# Designing a minibinder against a Cellvibrionales thioesterase

A surface made of strands and loops offers a helical binder an awkward mix of chemistry. At this site on a thioesterase from Cellvibrionales, aromatic and small nonpolar side chains lie among acidic, basic and neutral polar ones. A binder has to cover the nonpolar patches while leaving the polar groups with partners or access to water.

Target sequence: MSRNAVTTEATVAGFNELLGIQLCGYKNGVYRLELAVGPQHLHRAGSVHGGVFLALLDTVMSRSVQSDSPGVSPAPTMQLSGNFFRPLAKGRIYAEGRVINRSRKTAVAEGKLFDAQHRLLAQGGAVFLVTERKPLA

Starting 71-residue minibinder: SISEEEFDKLYKLYAKWKKKGLSNEEIREKFKKLYGKYMSEKELEELMERLFRRWFRENGDMGYDYYKRRR

In silico complex, binder last:
């Protein structure tokens, strides 16, 4: 694998890198990621912007769909919702997501965000369009 | 500072209490009772965060299954 990573589809640095999302992987049906809170994540009142919470929820749920069915790429998020329960001003956000329902064309996932004290910061749900890969050669 | 061997022992105890359903705050108070004479409040907070970070990466929130069991 080239360290330059100029040819791989997974090398496009973008929104996840901009936010500083750390992908932690998939285990026992759950995808996990983390974010170290920095000044760039805060709104003027000094708490993490709600858009950051939504981005974490979308990312962790999308990754859970991709991991639940290897070889299937999720299409764009079709629906995303979140409920925000607790603000956070510093520290680390811990996210988990899992698929809760699946049909031929769609997957439904849910996600949760926690602080370092394991207090619930946010939860959400999303619907993704899924595309099956054809294995026929 | 805490050696890797000492950390592993504390982690096993932390994970046991998490499995029994204790909150991170309850576990923090237990560690404070056992080791509070040997570490500052800041050191205890750093230890708790390190323990939770490892636990979360390995286990995640058992509350998802707990949430499904509510009537």
């Amino acid at each position: 694998m080239s360290r330059n990573a100029v040819t791989t589809e997974a090398t496009v640095a973008g929104f996840n890198e901009l936010l500083g999302i750390q992908l932690c992987g998939y285990k026992n049906g759950v995808y996990r990621l983390e974010l170290a809170v920095g000044p760039q994540h805060l709104h003027r009142a000094g708490s993490v912007h709600g858009g950051v919470f939504l981005a974490l929820l979308d990312t962790v749920m999308s990754r859970s769909v991709q991991s639940d069915s290897p070889g299937v790429s999720p299409a764009p998020t079709m629906q995303l919702s979140g409920n925000f329960f607790r603000p956070l001003a510093k520290g680390r956000i811990y996210a988990e997501g899992r698929v809760i329902n699946r049909s031929r064309k769609t997957a439904v996932a849910e996600g949760k965000l926690f602080d370092a004290q394991h207090r619930l910061l946010a939860q959400g749900g999303a619907v993704f369009l899924v595309t099956e890969r054809k294995p026929l050669a | 500072s805490i050696s890797e061997e000492e950390f592993d022992k504390l982690y096993k105890l932390y994970a046991k209490w998490k499995k029994k359903g204790l909150s991170n705050e309850e576990i923090r108070e237990k560690f404070k009772k056992l080791y509070g004479k040997y570490m500052s409040e800041k050191e205890l907070e750093e230890l708790m965060e390190r323990l939770f970070r490892r636990w979360f990466r390995e286990n995640g929130d058992m509350g998802y299954d707990y949430y499904k069991r509510r009537r």

All structures and binding outcomes here were predicted by computation, and none was measured. Each trial mutated the binder and was compared with the baseline, the best design up to that point.

In the starting model, the binder's helix 3 lay against the target's strands around R32, E34 and Y94, and the following loop reached target E96 and F114. Helices 1 to 3 all met the target loop containing A116, Q117 and H118.

## 1. R53Y

R53Y was predicted to weaken binding. In helix 3, R53 had formed a salt bridge with target E34, hydrogen-bonded to Q22 and rested against Y94 and the like-charged R92. The variant could not be placed reliably on the target. Tyrosine cannot form that salt bridge, which suggests that pairing with E34 outweighed any repulsion from R92. The baseline stood.

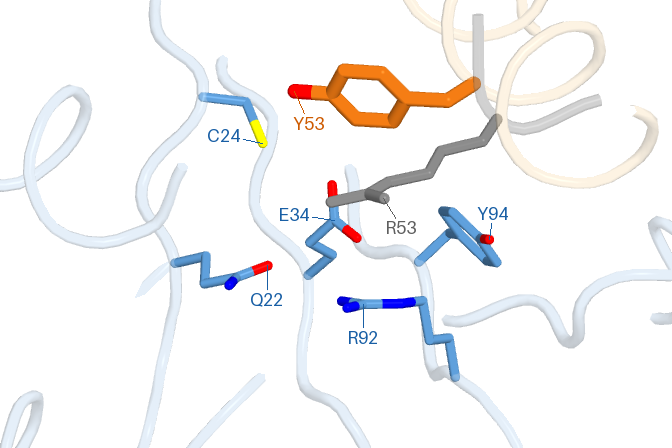
R53Y is shown near target Q22, E34, R92 and Y94, with the old side chain gray, the new one orange and target residues blue. Each close-up shows one of several predicted models, with close polar atoms joined by dashes; the text counts only contacts that most of the models share.

## 2. N24R/E49A/F52Y

The predicted effect of N24R/E49A/F52Y was negative, and the mutations were dropped. N24 in helix 2 had touched target Q117. In helix 3, E49 had met target A116, and F52 had lain against Y94, A116 and H118. No dependable binding arrangement emerged for the variant, so contacts cannot explain the result.

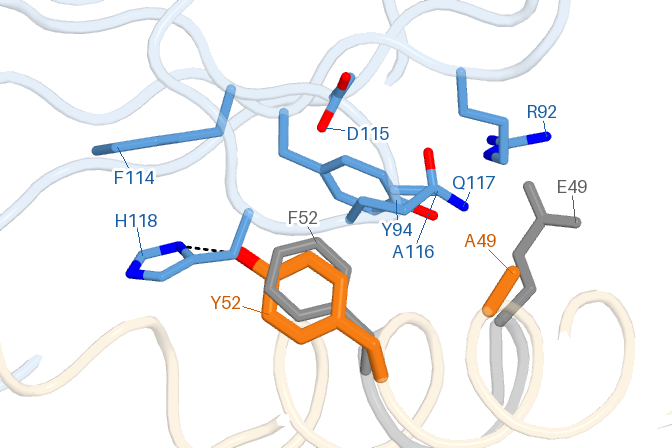
F52Y and E49A are shown with target Y94, A116, Q117 and H118.

## 3. E49D/F52V

E49D/F52V ranked lower and was set aside. Both mutations shortened helix 3 side chains that had reached target A116, and valine also removed the ring beside target Y94 and H118. The variant's position was again uncertain, and neither change can be blamed individually.

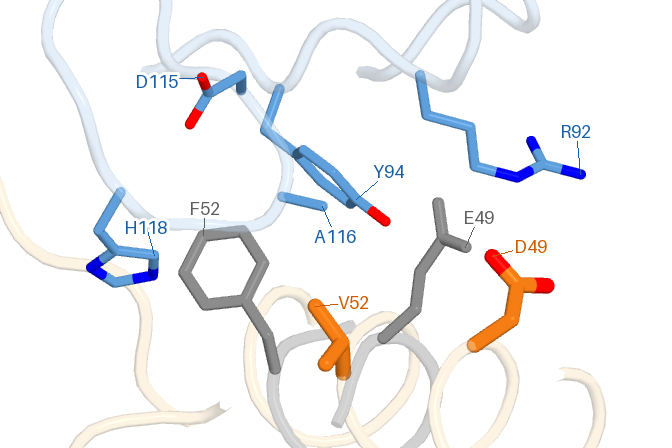
F52V and E49D appear beside target Y94, A116 and H118.

## 4. N59G

N59G was predicted to stabilize the complex and became the baseline. N59, in the loop after helix 3, had made a backbone hydrogen bond to target R32, whereas glycine only grazed K27 and R32. The binder shifted: its E49 gained a hydrogen bond to target Q117, while its F56 and D61 lost backbone bonds to target R32 and E96, respectively. These contacts do not readily explain the gain. Glycine adopts backbone angles that other residues resist, so it may have let the loop settle more comfortably.

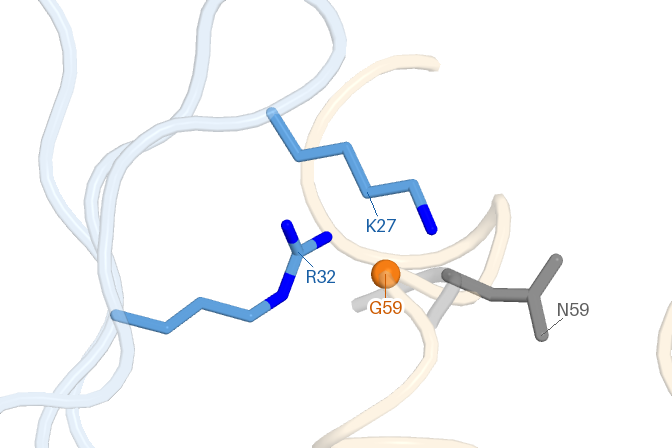
N59G is shown next to target K27 and R32.

## 5. N24Y/F52V/D61F

N24Y/F52V/D61F was predicted to bind far better, and all three mutations were carried forward. N24 had by now been touching target H118, and tyrosine spanned both Q117 and H118. V52 kept the phenylalanine's partners, target Y94, A116 and H118. In the loop, D61 had lacked a stable contact, while F61 covered target V30.

The binder moved again. Its Y14 gained a hydrogen bond to target H118 as K18 lost one, and R53 bonded to target Q22. Added nonpolar contact and the removal of an acid near target E96 are plausible contributors, though no mutation was tested alone. F52V had also been part of trial 3, which shows how little a combined result says about each member.

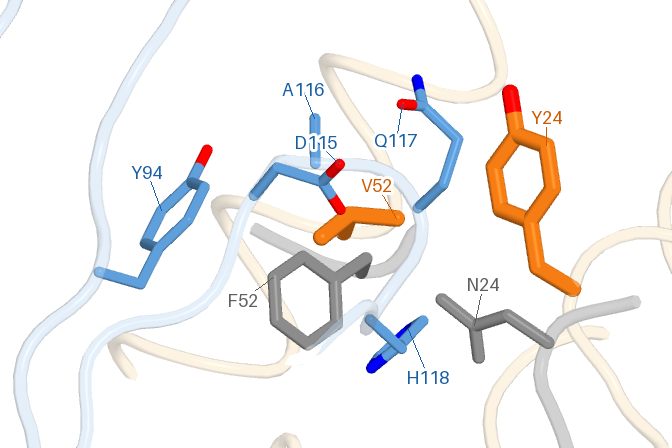
F52V and N24Y are shown with target Y94, A116, Q117 and H118.

## 6. G60A/M62Y

G60A/M62Y was predicted to destabilize the complex greatly and was discarded. In the binder loop, G60 had made a backbone hydrogen bond to target R32, which alanine lost. M62 had nestled among target Y94, E96, F114 and H118, with backbone bonds to E96 and H118. Tyrosine lay instead against V30, E96 and R98, and the shifted binder lost the contacts of Y14, K18 and Y24 with target H118. Either a stiffer loop or an ill-fitting ring could have displaced it.

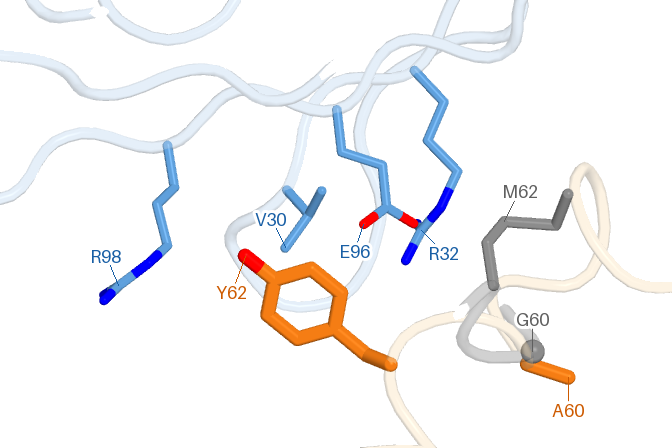
M62Y and G60A are shown with target V30, R32, E96 and R98, with the old binder superimposed on the new pose.

## 7. K18N

K18N left predicted binding essentially unchanged, so the baseline kept its lysine. K18 in helix 1 had leaned on target H118, which the shorter asparagine scarcely reached, while binder F61 picked up a contact with target N28. The lysine's charge therefore seemed dispensable.

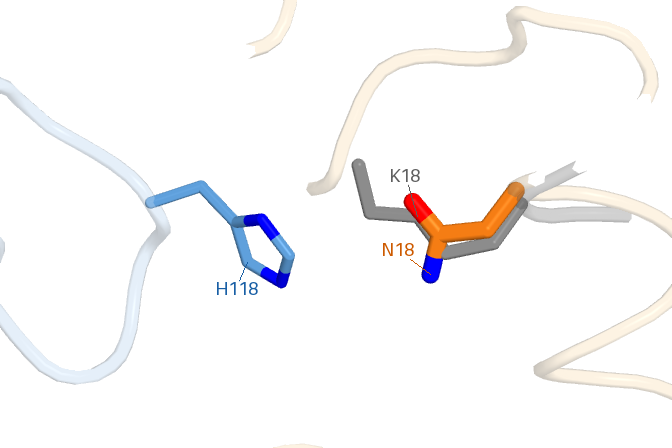
K18N is shown beside target H118.

## 8. R53Q/F56L

R53Q/F56L ranked far lower and was not kept. Glutamine removed the charge that R53 had paired with target E34. Leucine replaced a helix 3 ring that had covered target C24, R32, L33, Y94 and A95. The model found no reliable placement, perhaps because neighboring polar and nonpolar anchors had changed together.

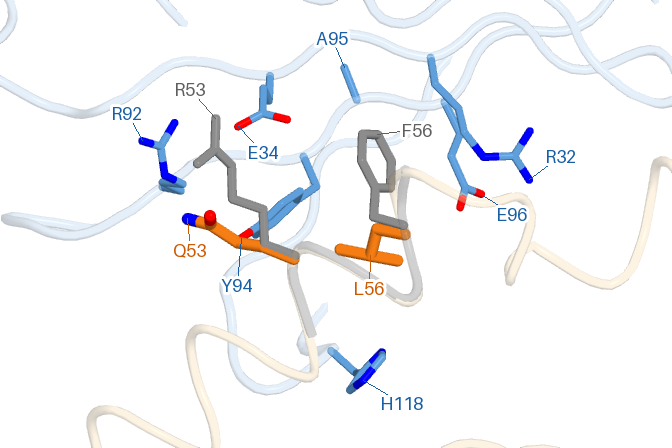
F56L and R53Q are shown near target R32, E34, R92 and Y94, with the variant superimposed on the earlier design's pose.

## 9. Y14I

Y14I was predicted to weaken binding sharply, and tyrosine stayed. Y14 in helix 1 had hydrogen-bonded to target H118, whereas isoleucine, shorter and without a hydroxyl, made no lasting contact. Binder K18, V52 and F56 also lost touch with target H118, A116 and C24, respectively. The tyrosine thus appeared to help seat the wider interface.

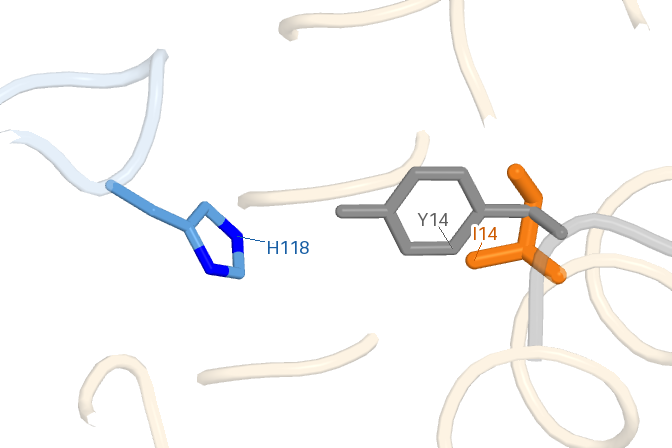
Y14I is shown with target H118.

## 10. Y14P/F61H

For Y14P/F61H, the predicted effect was strongly negative, and the baseline was retained. H61 still met target V30 and added a hydrogen bond to R32. Proline, however, lost Y14's bond to target H118, and binder Y24 and V52 also came away from that histidine. Proline tends to disrupt helices, and trial 9 makes position 14 the likelier cause, though the histidine's effect was not isolated.

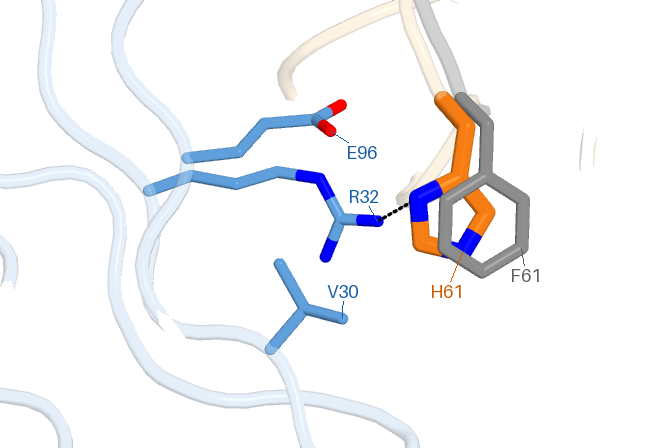
F61H appears among target V30, R32 and E96.

## 11. V52L/R53Q

V52L/R53Q was predicted to bind worse and was dropped. Leucine touched the same target residues as valine: Y94, A116 and H118. Glutamine kept only the contact with target Y94, giving up the E34 salt bridge and the Q22 hydrogen bond. Together with trial 1, this points toward a need for arginine's charge and reach, although leucine may have contributed.

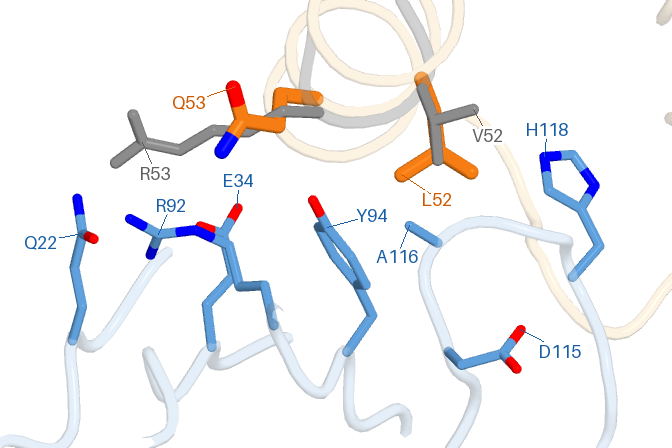
R53Q and V52L are shown with target Q22, E34, Y94, A116 and H118.

## 12. V52E/F56V/F61A

V52E/F56V/F61A ranked much lower and went no further. It put an acid where V52 had met target Y94, A116 and H118, and removed the rings that had covered the R32–Y94 patch and V30. The variant had no trustworthy docked position. Burying a charge and losing nonpolar surface are both plausible costs.

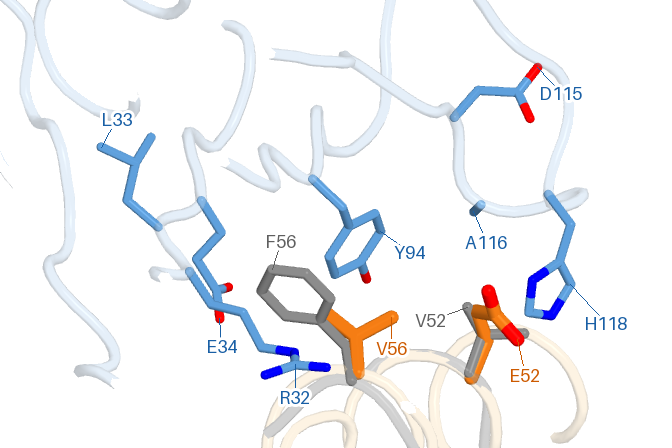
F56V and V52E are shown near target R32, Y94, A116 and H118, with the variant overlaid on the earlier design's pose.

## 13. Y24L/M62L

Y24L/M62L was predicted to bind far worse, leaving the baseline in place. L24 still touched target Q117 and H118. L62 retained target Y94, F114 and H118 but lost methionine's packing against E96 and its backbone bond to H118. These modest changes hardly account for so large a drop. Branched leucine may have fitted less closely than the flat ring or the flexible methionine.

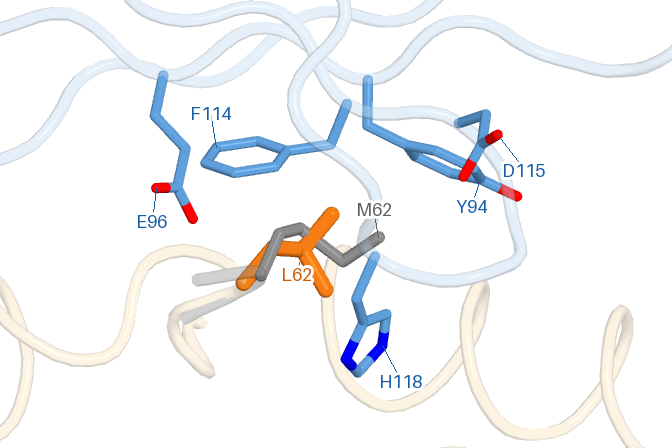
M62L is shown among target Y94, E96, F114 and H118.

## 14. G59Y

G59Y was predicted to destabilize the complex, so glycine remained. In the current baseline, G59 made a backbone hydrogen bond to target R32, a residue that tyrosine only brushed. The binder shifted, and its Y14, K18 and Y24 lost target H118. Glycine had now ranked above both asparagine and tyrosine, suggesting that this loop position benefits from flexibility or minimal bulk.

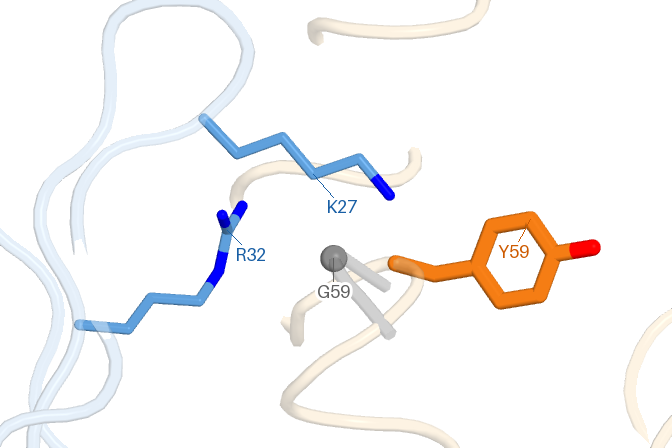
G59Y is shown next to target K27 and R32.

## 15. K18M/Y64Q

K18M/Y64Q was predicted to strengthen binding, and the pair entered the baseline. Methionine preserved the lysine's contact with target H118 using an uncharged chain of similar length. In helix 4, Y64 had made no persistent contact, whereas glutamine also reached target H118. Fuller enclosure of the histidine may explain the gain, but the credit cannot be divided.

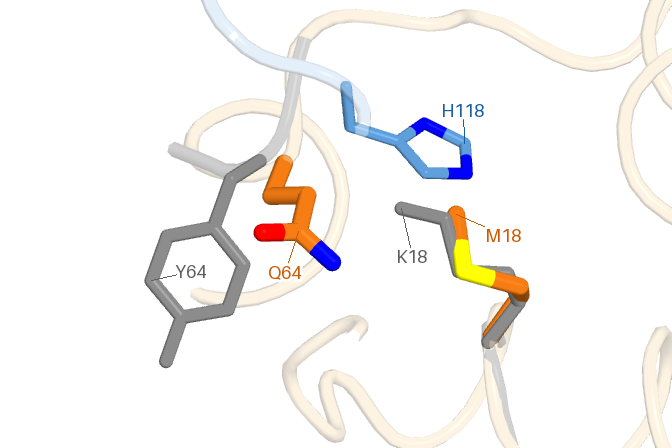
K18M and Y64Q are shown around target H118.

## 16. Y14F/R57K/E58D

Y14F/R57K/E58D ranked far lower and was discarded, conservative as each change was. Without the hydroxyl, F14 lost the hydrogen bond to target H118 and made only glancing contact. In helix 3, K57 kept the salt bridge to target E34 but lost arginine's contact with C24, and D58 preserved the backbone bond to target K27. The missing hydroxyl is a reasonable suspect given trial 9, without being proven responsible.

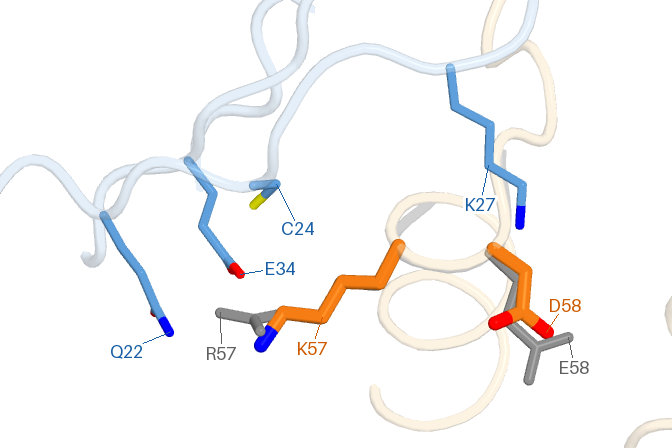
R57K and E58D are shown with target Q22, C24, K27 and E34.

## 17. F56V

The predicted effect of F56V alone was negative, and phenylalanine stayed. F56 had spread over target C24, R32, L33, Y94 and A95 and made a backbone bond to R32. Valine merely touched R32 and Y94. Next door, binder R53 lost its hydrogen bond to target Q22, so the large ring seemed both to cover the strands and to help position its neighbors.

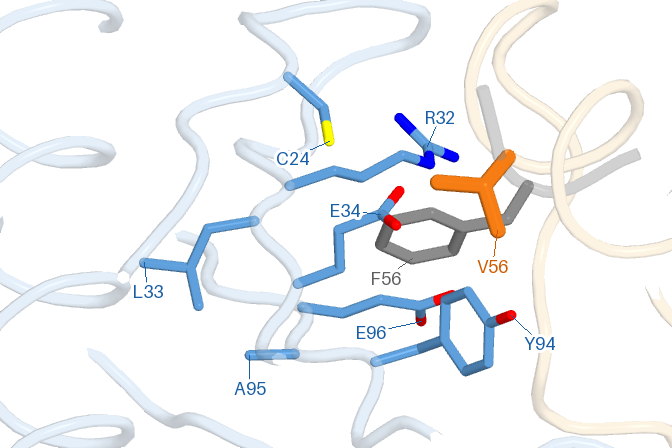
F56V is shown against target C24, R32, L33, Y94 and A95.

## 18. R57I/E58Q/G60D

R57I/E58Q/G60D was predicted to weaken binding considerably and was not adopted. Isoleucine lost R57's salt bridge to target E34 and its contact with C24. Q58 and D60 no longer made the backbone bonds to target K27 and R32, respectively, and binder R53 lost its bond to target Q22. The polar network at the end of helix 3 appeared to have loosened, with no single mutation clearly at fault.

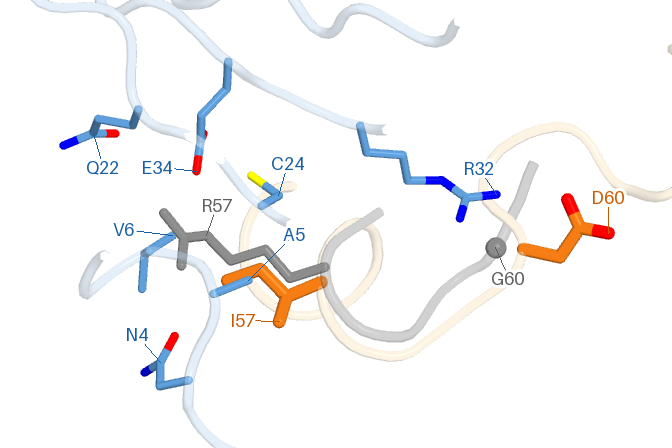
R57I and G60D are shown with target Q22, C24, R32 and E34.

## 19. Y24M/F56V/F61Y

Y24M/F56V/F61Y was predicted to bind much worse, and the baseline held. M24 kept target H118 but lost Q117, while V56 retained only Y94 and the backbone bond to R32. F61 had by now been touching the target only lightly, whereas Y61 lay against N28, V30 and R32 and hydrogen-bonded to the K27 backbone. Those additions did not rescue a shifted complex in which binder R53 had lost its salt bridge to target E34. F56V probably contributed, given trial 17.

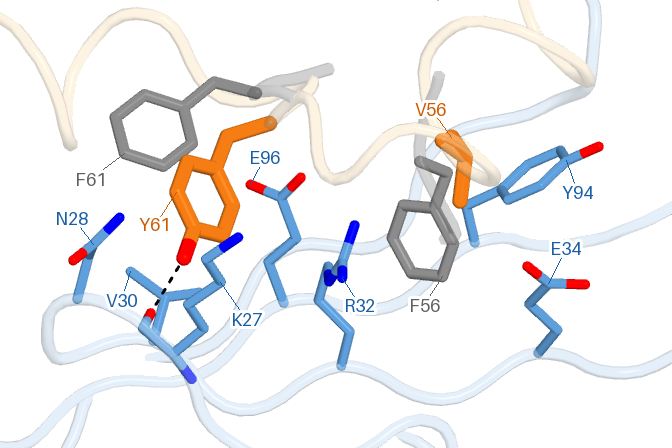
F56V and F61Y are shown with target K27, N28, V30, R32 and Y94.

## What this target wants from a binder

The best design came from trial 15 and carried K18M/N24Y/F52V/N59G/D61F/Y64Q. It was predicted to bind far better than the starting design, with a confidently modelled interface.

Final sequence: SISEEEFDKLYKLYAKWMKKGLSYEEIREKFKKLYGKYMSEKELEELMERLVRRWFREGGFMGQDYYKRRR

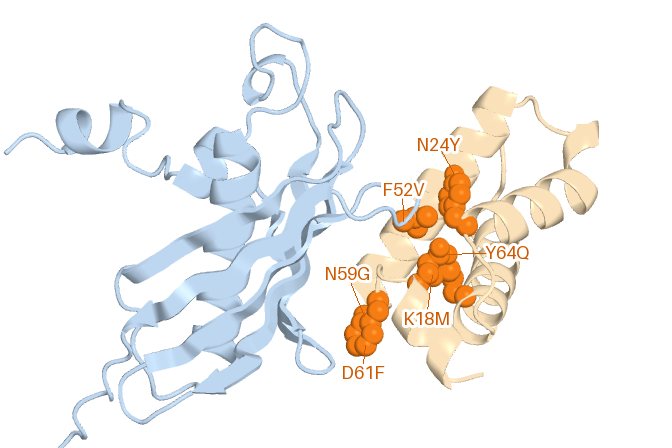
The final complex is shown with the target pale blue, the binder pale orange and the side chains that differ from the start as orange spheres.

The predictions favor surrounding target H118. Binder Y14 supplied a hydrogen bond, while M18, Y24, V52, M62 and Q64 lay against the histidine. Tyrosine was preferred at position 14, whereas position 18 tolerated a shorter side chain.

On the target's strands, the predictions favor a large aromatic at binder position 56, over R32 and Y94, and long, positive side chains at 53 and 57, paired with E34. In the binder loop they favor glycine at 59. The evidence for keeping R57, G60, a flexible methionine at 62, a nonpolar residue at 52 and aromatics at 24 and 61 is less direct, because these changed only in combinations.

The changes to avoid, on these predictions, are replacing Y14, removing R53's charge, shrinking F56 and adding bulk to the glycine turn that hydrogen-bonds to target R32. A new local contact was no guarantee of a better-ranked design when the established contacts with target H118 or E34 were lost.